The binder, an antibody Fv, covers a mostly helical surface of a YcfA family protein from Cyanophyceae. Helices near each end of the target chain and their neighbouring loops present nonpolar side chains bordered by charged ones.

Target sequence: MPKKIRELKALLKQAGFTVKPAKGSHSKWTHPSLPQAIIMAGKDGDDAKLYLEKQVMESLAKLRKLDQEGN

Starting design: VH: QVQLVQSGAEVKKPGASVKVSCKAFGYTFTRLPMHWVRQAPGQGLEWVGWINAYNGDTNYAQKFQGRVTMTRDTSISTAYMELSRLRSDDTAVYYCARILIDTSVETGLAYWGQGTMVTVSS VL: DIQMTQSPSSVSASVGDRVTIACRASQSVDSLLNWYQQRPGKAPQLLIYAASTLQSGVPSRFSGSGSGTDFTLTINSLQPEDFATYYCQQMDDTPYTFGGGTKLEIK

Computed backbone of the complex, before any changes:
């Protein structure tokens, strides 16, 4: 089942990402422990595209790995 | 072995302020937000707010807006919650808490401090 | 704010019973719904997150179901240590509100 854009934003907020406006209606999400930002587009009620969902989940996986290592 | 250790019990008069601390162990303090949740005696859990430990950004429940201030000191891995203009109905146990990180699903508050009792009485 | 309504507010049951606890959100929270157990004098403990995922170390007699607005916590074959208060919490949008709680008492 695809995640909603709102759901992905909630995950990022919970995980300590900060958000800034980006071009157009886009938002830029960054985390101090991760080198790469995530660009979010679309309405909160939209289904997220697969590439975006994958990008968010991979970022969360990196954070989990750091947390498990005590770093 | 994430552990959150809170400051001791406080007794305050109406109109005073209280500042509760929460020291984090076992992880990089700035990586994840710190949540604050309170519970009045015999009552349910109430979310107060959270602070981004890296940049200090906060989000407070509207009920507490204007009376609560959340801060942190990254050099000692410690978060603070200060509540001003105390009333008797602010009597509660105040908890700090942190999320679990999971790789595939949304998460919840897995790590909790031991709680700090704040008693407000005339 | 998203309101979380929990029912019943209390339930009396015997060891070995099956108990269900309901939680309803005032708007969809998708699957961003957590369940906590709280024993007297203790901090809450996370039981279930993402509506149905058991936290590590939680016995399999606990299960969660639902999505959107309606959620259920089920305890199969109630044990003495399960007599506690249970809270749901949404984490879709701030403030991350809790349900009013359900006190599970021994009959």
């Amino acid at each position: 089942m695809p995640k909603k854009i709102r759901e992905l934003k909630a995950l990022l907020k919970q995980a300590g990402f900060t958000v800034k406006p980006a071009k157009g209606s886009h938002s830029k999400w960054t985390h101090p422990s991760l080198p790469q930002a995530i660009i979010m587009a679309g309405k909160d009620g939209d289904d997220a595209k697969l590439y975006l969902e994958k990008q968010v989940m991979e970022s969360l996986a990196k954070l989990r790995k750091l947390d498990q290592e005590g770093n | 072995q994430v552990q959150l250790v809170q400051s001791g019990a406080e007794v305050k008069k109406p109109g005073a302020s209280v500042k509760v601390s929460c020291k984090a162990f076992g992880y990089t303090f700035t990586r994840l937000p710190m949540h604050w949740v309170r519970q009045a005696p015999g009552q349910g859990l109430e979310w107060v707010g959270w602070i981004n430990a890296y940049n200090g950004d906060t989000n407070y429940a509207q009920k507490f807006q204007g009376r609560v201030t959340m801060t942190r000191d990254t050099s000692i891995s410690t978060a603070y919650m200060e509540l001003s203009r105390l009333r008797s109905d602010d009597t509660a146990v105040y908890y700090c808490a942190r999320i679990l990180i999971d790789t595939s699903v949304e998460t919840g508050l897995a790590y909790w401090g031991q709680g700090t009792m704040v008693t407000v009485s005339s | 704010d998203i309101q979380m309504t929990q029912s019943p507010s209390s339930v009396s049951a015997s060891v070995g019973d099956r108990v269900t606890i309901a939680c309803r959100a005032s708007q969809s929270v998708d699957s961003l719904l957590n369940w906590y157990q709280q024993r007297p004098g203790k901090a809450p403990q996370l039981l279930i997150y993402a509506a149905s995922t058991l936290q590590s170390g939680v016995p399999s007699r606990f299960s969660g179901s639902g999505s959107g607005t309606d959620f259920t916590l089920t305890i199969n074959s109630l044990q003495p240590e399960d007599f506690a208060t249970y809270y749901c919490q949404q984490m879709d949008d701030t403030p991350y509100t809790f349900g009013g709680g359900t006190k599970l008492e021994i009959k």

Numbering runs sequentially along each chain, not by an antibody scheme. Binder residues are labelled heavy or light, and unlabelled residues belong to the target. All structures and outcomes are computed rather than measured, with each edit's effect inferred from how a structure prediction model rates the interface. Each mutant is made from, and compared with, the working design, the best so far.

## Heavy L32A + I101M

Heavy L32 in CDR-H1 rests against A15, while heavy I101 in CDR-H3 lies along L63, R64 and D67. Changing both is predicted to be severely damaging. The model cannot place the mutant reliably, so its contacts are unknown. Shortening one side chain and unbranching the other may loosen the packing against the helices.

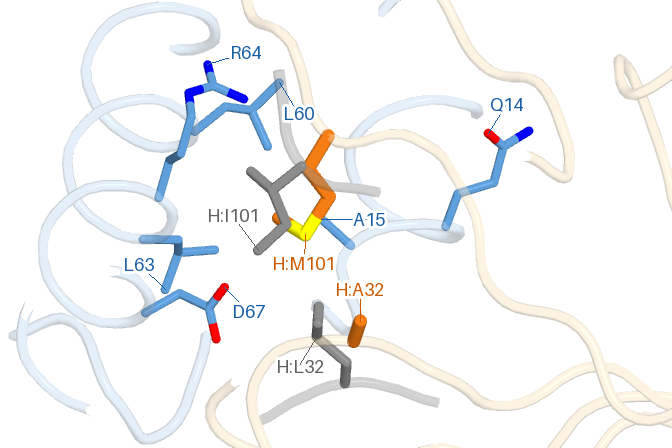
Heavy L32A + I101M near A15, L63, R64 and D67, with old side chains gray, new ones orange and target residues blue. Throughout, dashed lines are the polar contacts of just the one model drawn; a bond that most other predictions lack is treated as absent in the text.

## Heavy I99Q + T107L

In CDR-H3, heavy I99 packs against Q14, which heavy T107 only grazes. Predicted affinity is far lower for this mutant. No dependable binding geometry emerges, possibly because glutamine makes a packing position polar or because leucine crowds it.

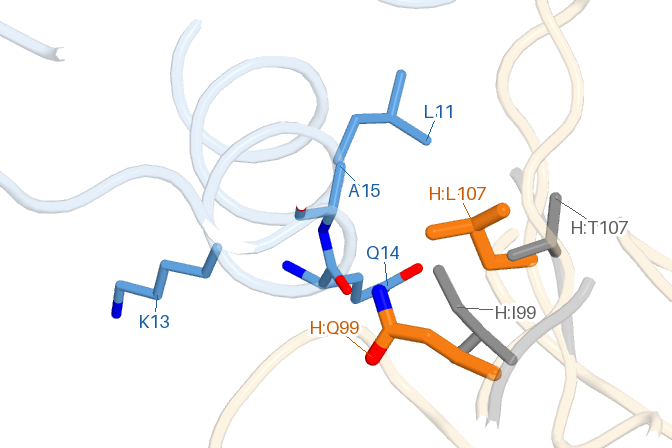
Heavy I99Q + T107L laid onto the working design's pose, near L11, K13, Q14 and A15.

## Heavy R31N + R98H

Heavy R31 in CDR-H1 hydrogen-bonds to H31, S33 and N71 and leans on H31, L63 and L66. Heavy R98 in CDR-H3 forms a salt bridge with D67. Replacing both is predicted to impair binding greatly. The asparagine keeps only the bonds to H31 and S33, and the histidine makes no lasting contact. Less reach and positive charge near D67 probably contribute.

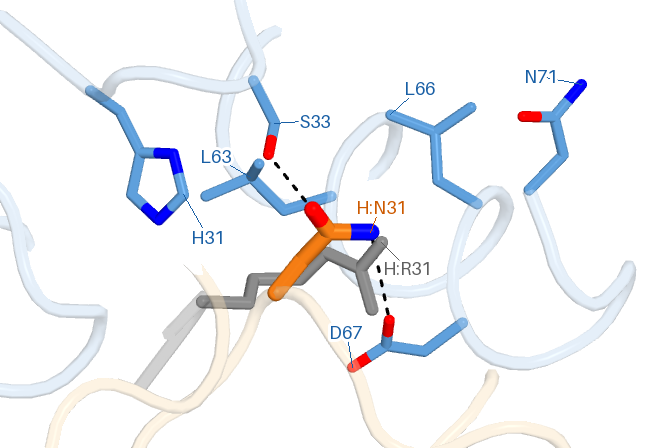
Heavy R31N beside H31, S33, L66 and D67.

## Heavy N52Q + light Y96R

Heavy N52 in CDR-H2 skims G16, F17 and T18, and light Y96 in CDR-L3 brushes K13 and Q14. By the model, the mutant is much less likely to bind. Its placement is uncertain, but glutamine may be too long here, or arginine may repel K13.

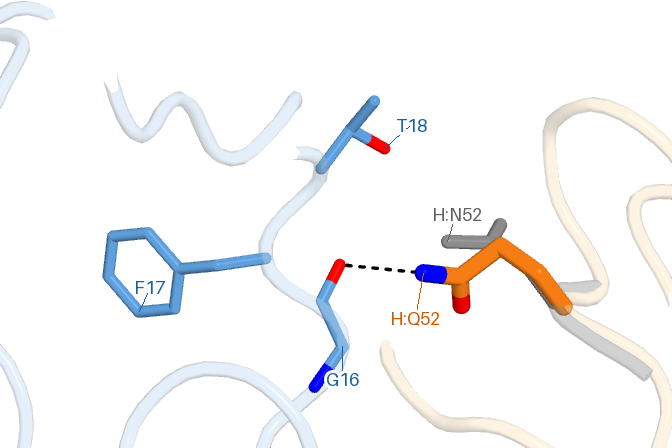
Heavy N52Q next to G16, F17 and T18.

## Heavy L32T + I101H

Polar side chains replace heavy L32, on A15, and heavy I101, on L63, R64 and D67. The pair is predicted to be highly damaging. The model settles on no clear arrangement; one or both positions may need nonpolar bulk.

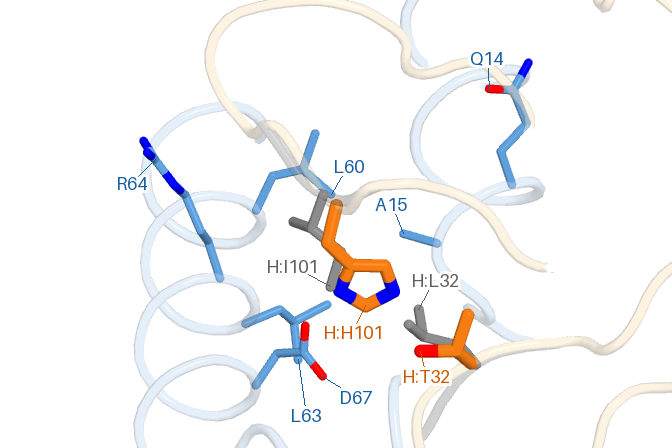
Heavy L32T + I101H near A15, L63, R64 and D67.

## Heavy P33H + N52V

Heavy P33 in CDR-H1 sits on Q14 and G16, and heavy N52 lies at the edge of G16 through T18. Predicted affinity falls steeply with these edits. There are no trustworthy contacts to explain why, though histidine may not fit where compact proline does.

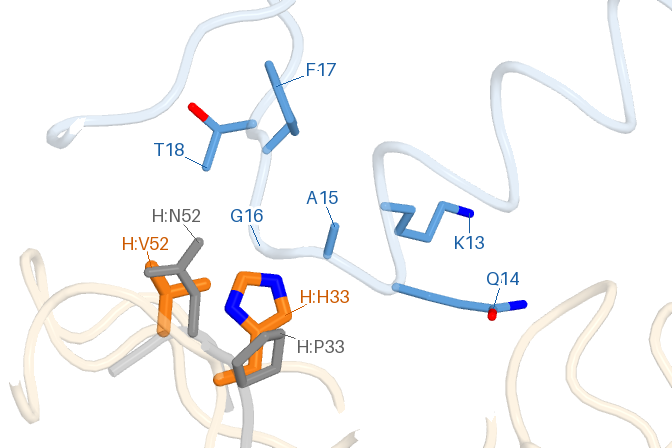
Heavy P33H + N52V along target residues K13 to T18.

## Heavy E106D + light D92N

Heavy E106 in CDR-H3 pairs with K3, touches L11 and lies near the like-charged E7. Light D92 in CDR-L3 pairs with R6. The edits are predicted to be tolerated, without gain, so the starting design remains the working design. Both salt bridges disappear while the L11 contact persists, suggesting that these bridges add little on balance.

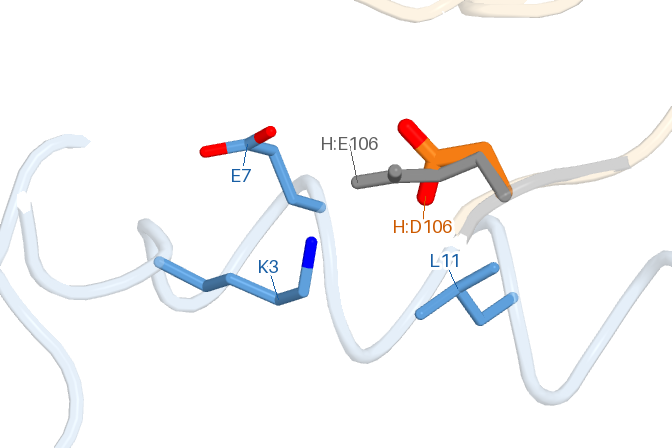
Heavy E106D among K3, E7 and L11.

## Heavy Y27R + L32F

In CDR-H1, heavy Y27 hardly reaches D67, and heavy L32 contacts A15. This mutant is predicted to improve binding greatly and becomes the working design. Heavy R27 packs against D67, heavy F32 spans A15, L63 and D67, and heavy R31 trades packing on H31 and L63 for a salt bridge with D67. The ring plausibly fills space between the helices while the added charge suits D67, but the effects are not separated.

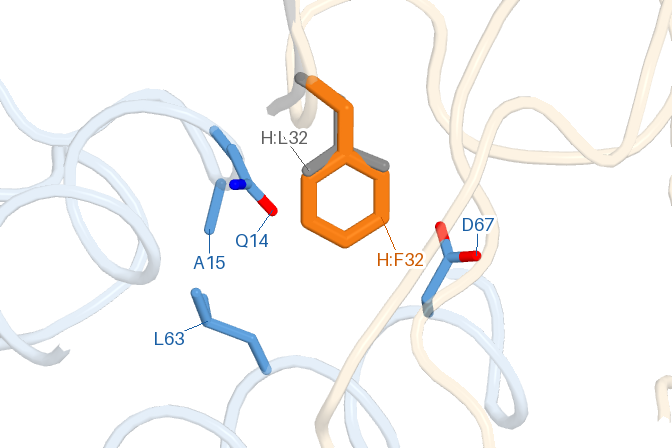
Heavy L32F with A15, L63 and D67.

## Heavy R31N + light Y96V

Heavy R31 now engages H31, S33, L66 and D67, whereas light Y96 only skirts K13 and Q14. The model finds this mutant far less likely to bind. Asparagine retains the bonds to H31 and S33 but loses L66 and D67, and valine has no stable partner. This again hints that arginine's reach matters, although heavy R31N is not tested alone.

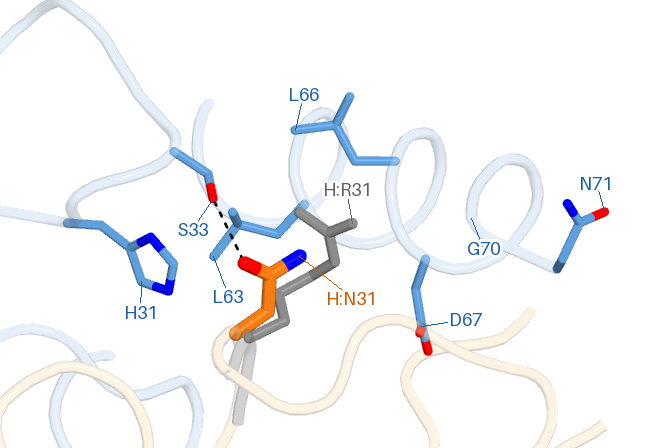
Heavy R31N near H31, S33, L66, D67 and N71.

## Heavy N52P + light S28K

Heavy N52 now hydrogen-bonds to the G16 backbone, and light S28 in CDR-L1 has no regular target contact. Together the edits are predicted to impair binding. Light K28 gains a backbone bond to R6, but the G16 bond and heavy R31's bridge to D67 are lost. Proline cannot donate a hydrogen bond and may also distort the loop.

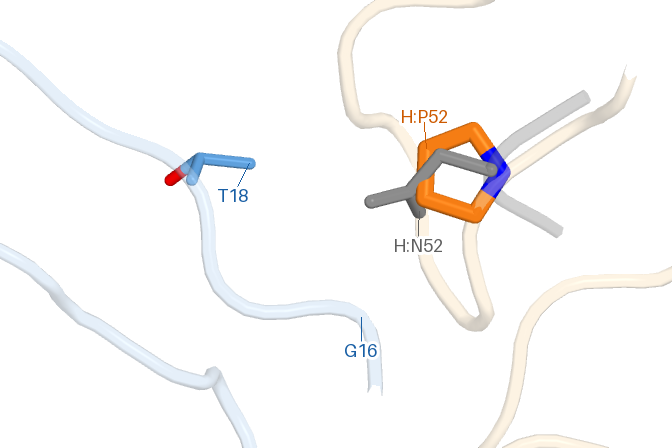
Heavy N52P beside G16 and T18.

## Heavy V105G + light D92L

Heavy V105 in CDR-H3 presses on M57, L60 and A61, and light D92 forms a salt bridge with R6. The pair is predicted to be advantageous and is carried forward. Glycine largely withdraws from the helix, and leucine packs along R6. Heavy I101 gains L60 packing and a backbone bond to R64, and heavy I99 reaches A15. A smaller, more flexible residue may let CDR-H3 seat better, though the leucine could also contribute.

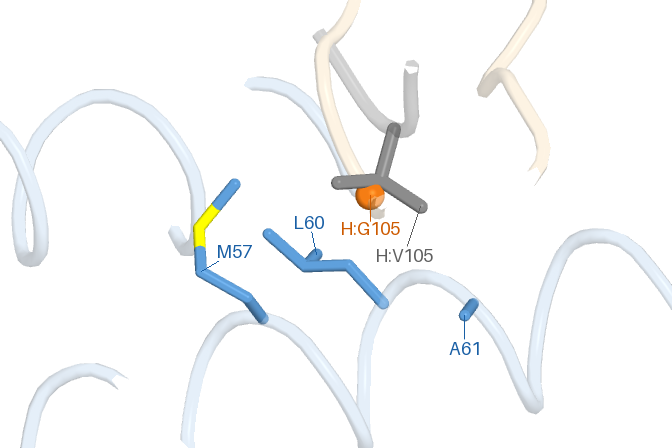
Heavy V105G facing M57, L60 and A61.

## Light M91I + L92F

In CDR-L3, light M91 meets Q14 through packing and a backbone hydrogen bond, and light L92 rests on R6. Predicted affinity is lower with the replacements. Both keep those interactions, and light Y96 even gains a bond to Q14, so the contacts do not explain the decline.

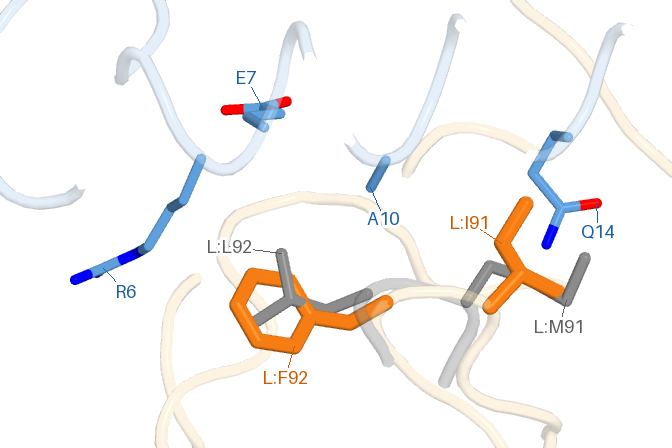
Light M91I + L92F near R6, E7, A10 and Q14.

## Heavy T103E + S104N

In CDR-H3, heavy T103 lies against R64, and heavy S104 just reaches M57. Predicted affinity is essentially unchanged, and the working design stands. The contacts stay the same too. Glutamate forms no salt bridge with R64, which may be why its charge brings no evident benefit.

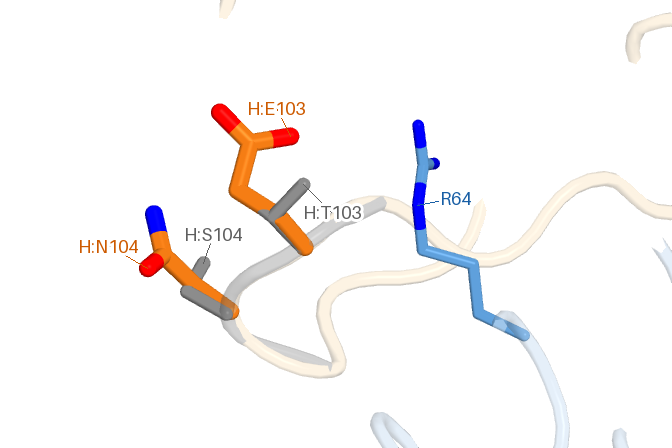
Heavy T103E + S104N beside R64.

## Heavy F32Y + T103Q

Heavy F32 covers A15, L63 and D67, and heavy T103 contacts R64. These edits are predicted to be tolerated but are not kept. Both preserve their packing, and tyrosine adds a hydrogen bond to D67 as heavy R98 loses its bridge there, perhaps an even exchange.

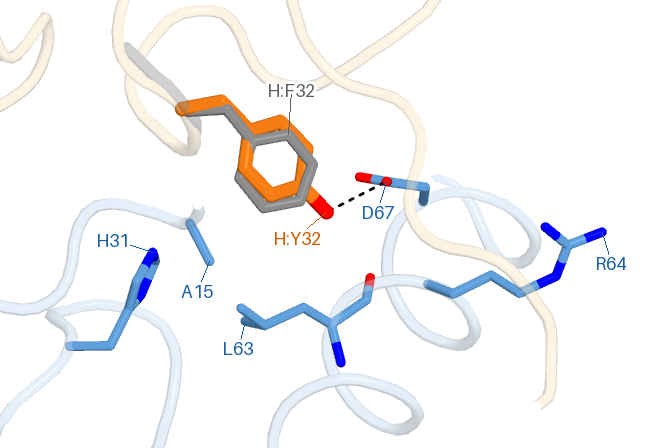
Heavy F32Y with A15, L63 and D67.

## Heavy R27Y + light D30Y

Heavy R27 now pairs with D67, touches Q68 and makes a backbone bond to N71. Light D30 in CDR-L1 pairs with R6, close to the like-charged E7. By the model, the mutant is about as likely to bind, leaving the working design in place. Heavy Y27 makes only glancing contact, while light Y30 packs against K4, R6 and E7. Either the changes offset each other or neither matters much.

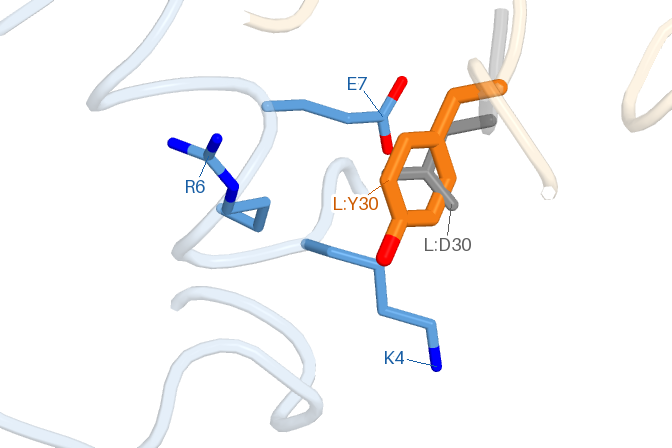
Light D30Y next to K4, R6 and E7.

## Heavy R27H + T28S

Heavy R27 engages D67, Q68 and N71, while its neighbour heavy T28 grazes D67 and G70. Predicted binding holds level, and the edits are not adopted. Both new residues touch the target only faintly, suggesting that the arginine's contacts are dispensable.

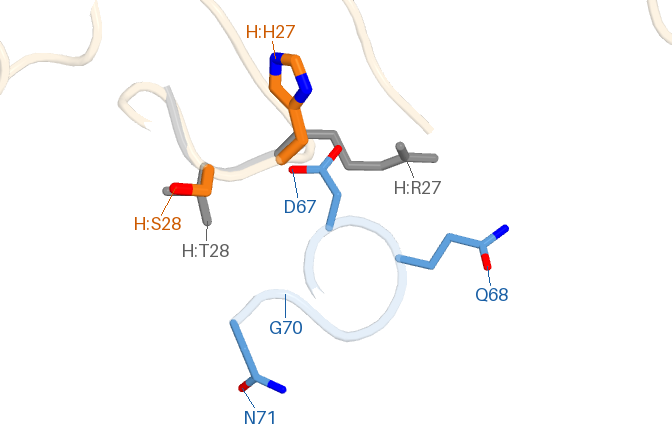
Heavy R27H + T28S near D67, Q68, G70 and N71.

## The overall best design

The best design carries heavy Y27R + L32F + V105G and light D92L, and its predicted affinity is far higher than the starting design's.

Final sequence: VH: QVQLVQSGAEVKKPGASVKVSCKAFGRTFTRFPMHWVRQAPGQGLEWVGWINAYNGDTNYAQKFQGRVTMTRDTSISTAYMELSRLRSDDTAVYYCARILIDTSGETGLAYWGQGTMVTVSS VL: DIQMTQSPSSVSASVGDRVTIACRASQSVDSLLNWYQQRPGKAPQLLIYAASTLQSGVPSRFSGSGSGTDFTLTINSLQPEDFATYYCQQMLDTPYTFGGGTKLEIK

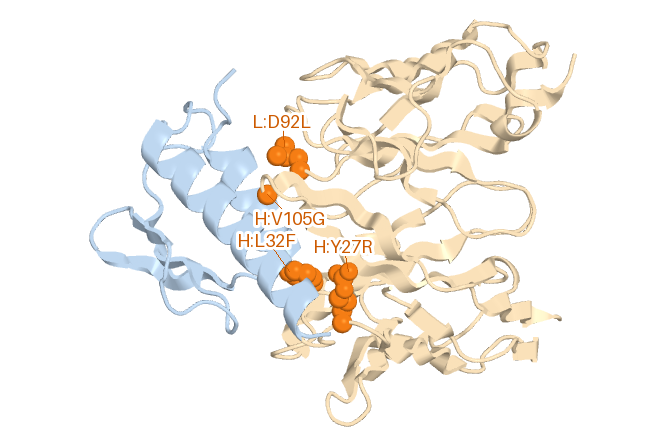
The final complex, with the target pale blue, the binder pale orange and side chains that differ from the start as orange spheres.

## What this target wants

The predictions favor a heavy chain that spans A15, L63 and D67 with an aromatic ring at position 32, supported by long, positive side chains at heavy 31 and 98. They also favor nonpolar isoleucines at heavy 99 and 101, compact heavy P33, and heavy N52 bonding to G16. Glycine at heavy 105 is favored together with leucine at light 92, beside light M91 on Q14. Heavy 27, 28, 103, 104 and 106 and light 30 appear more permissive.

The model disfavors mutants with small residues at heavy 32, polar ones at heavy 99 or 101, asparagine at heavy 31, any tested replacement of heavy N52, or light M91I + L92F. Because all edits come in pairs, these positional preferences remain inferences. Several salt bridges can be lost with little predicted cost, so fit against the helices appears more important than pairing every charge.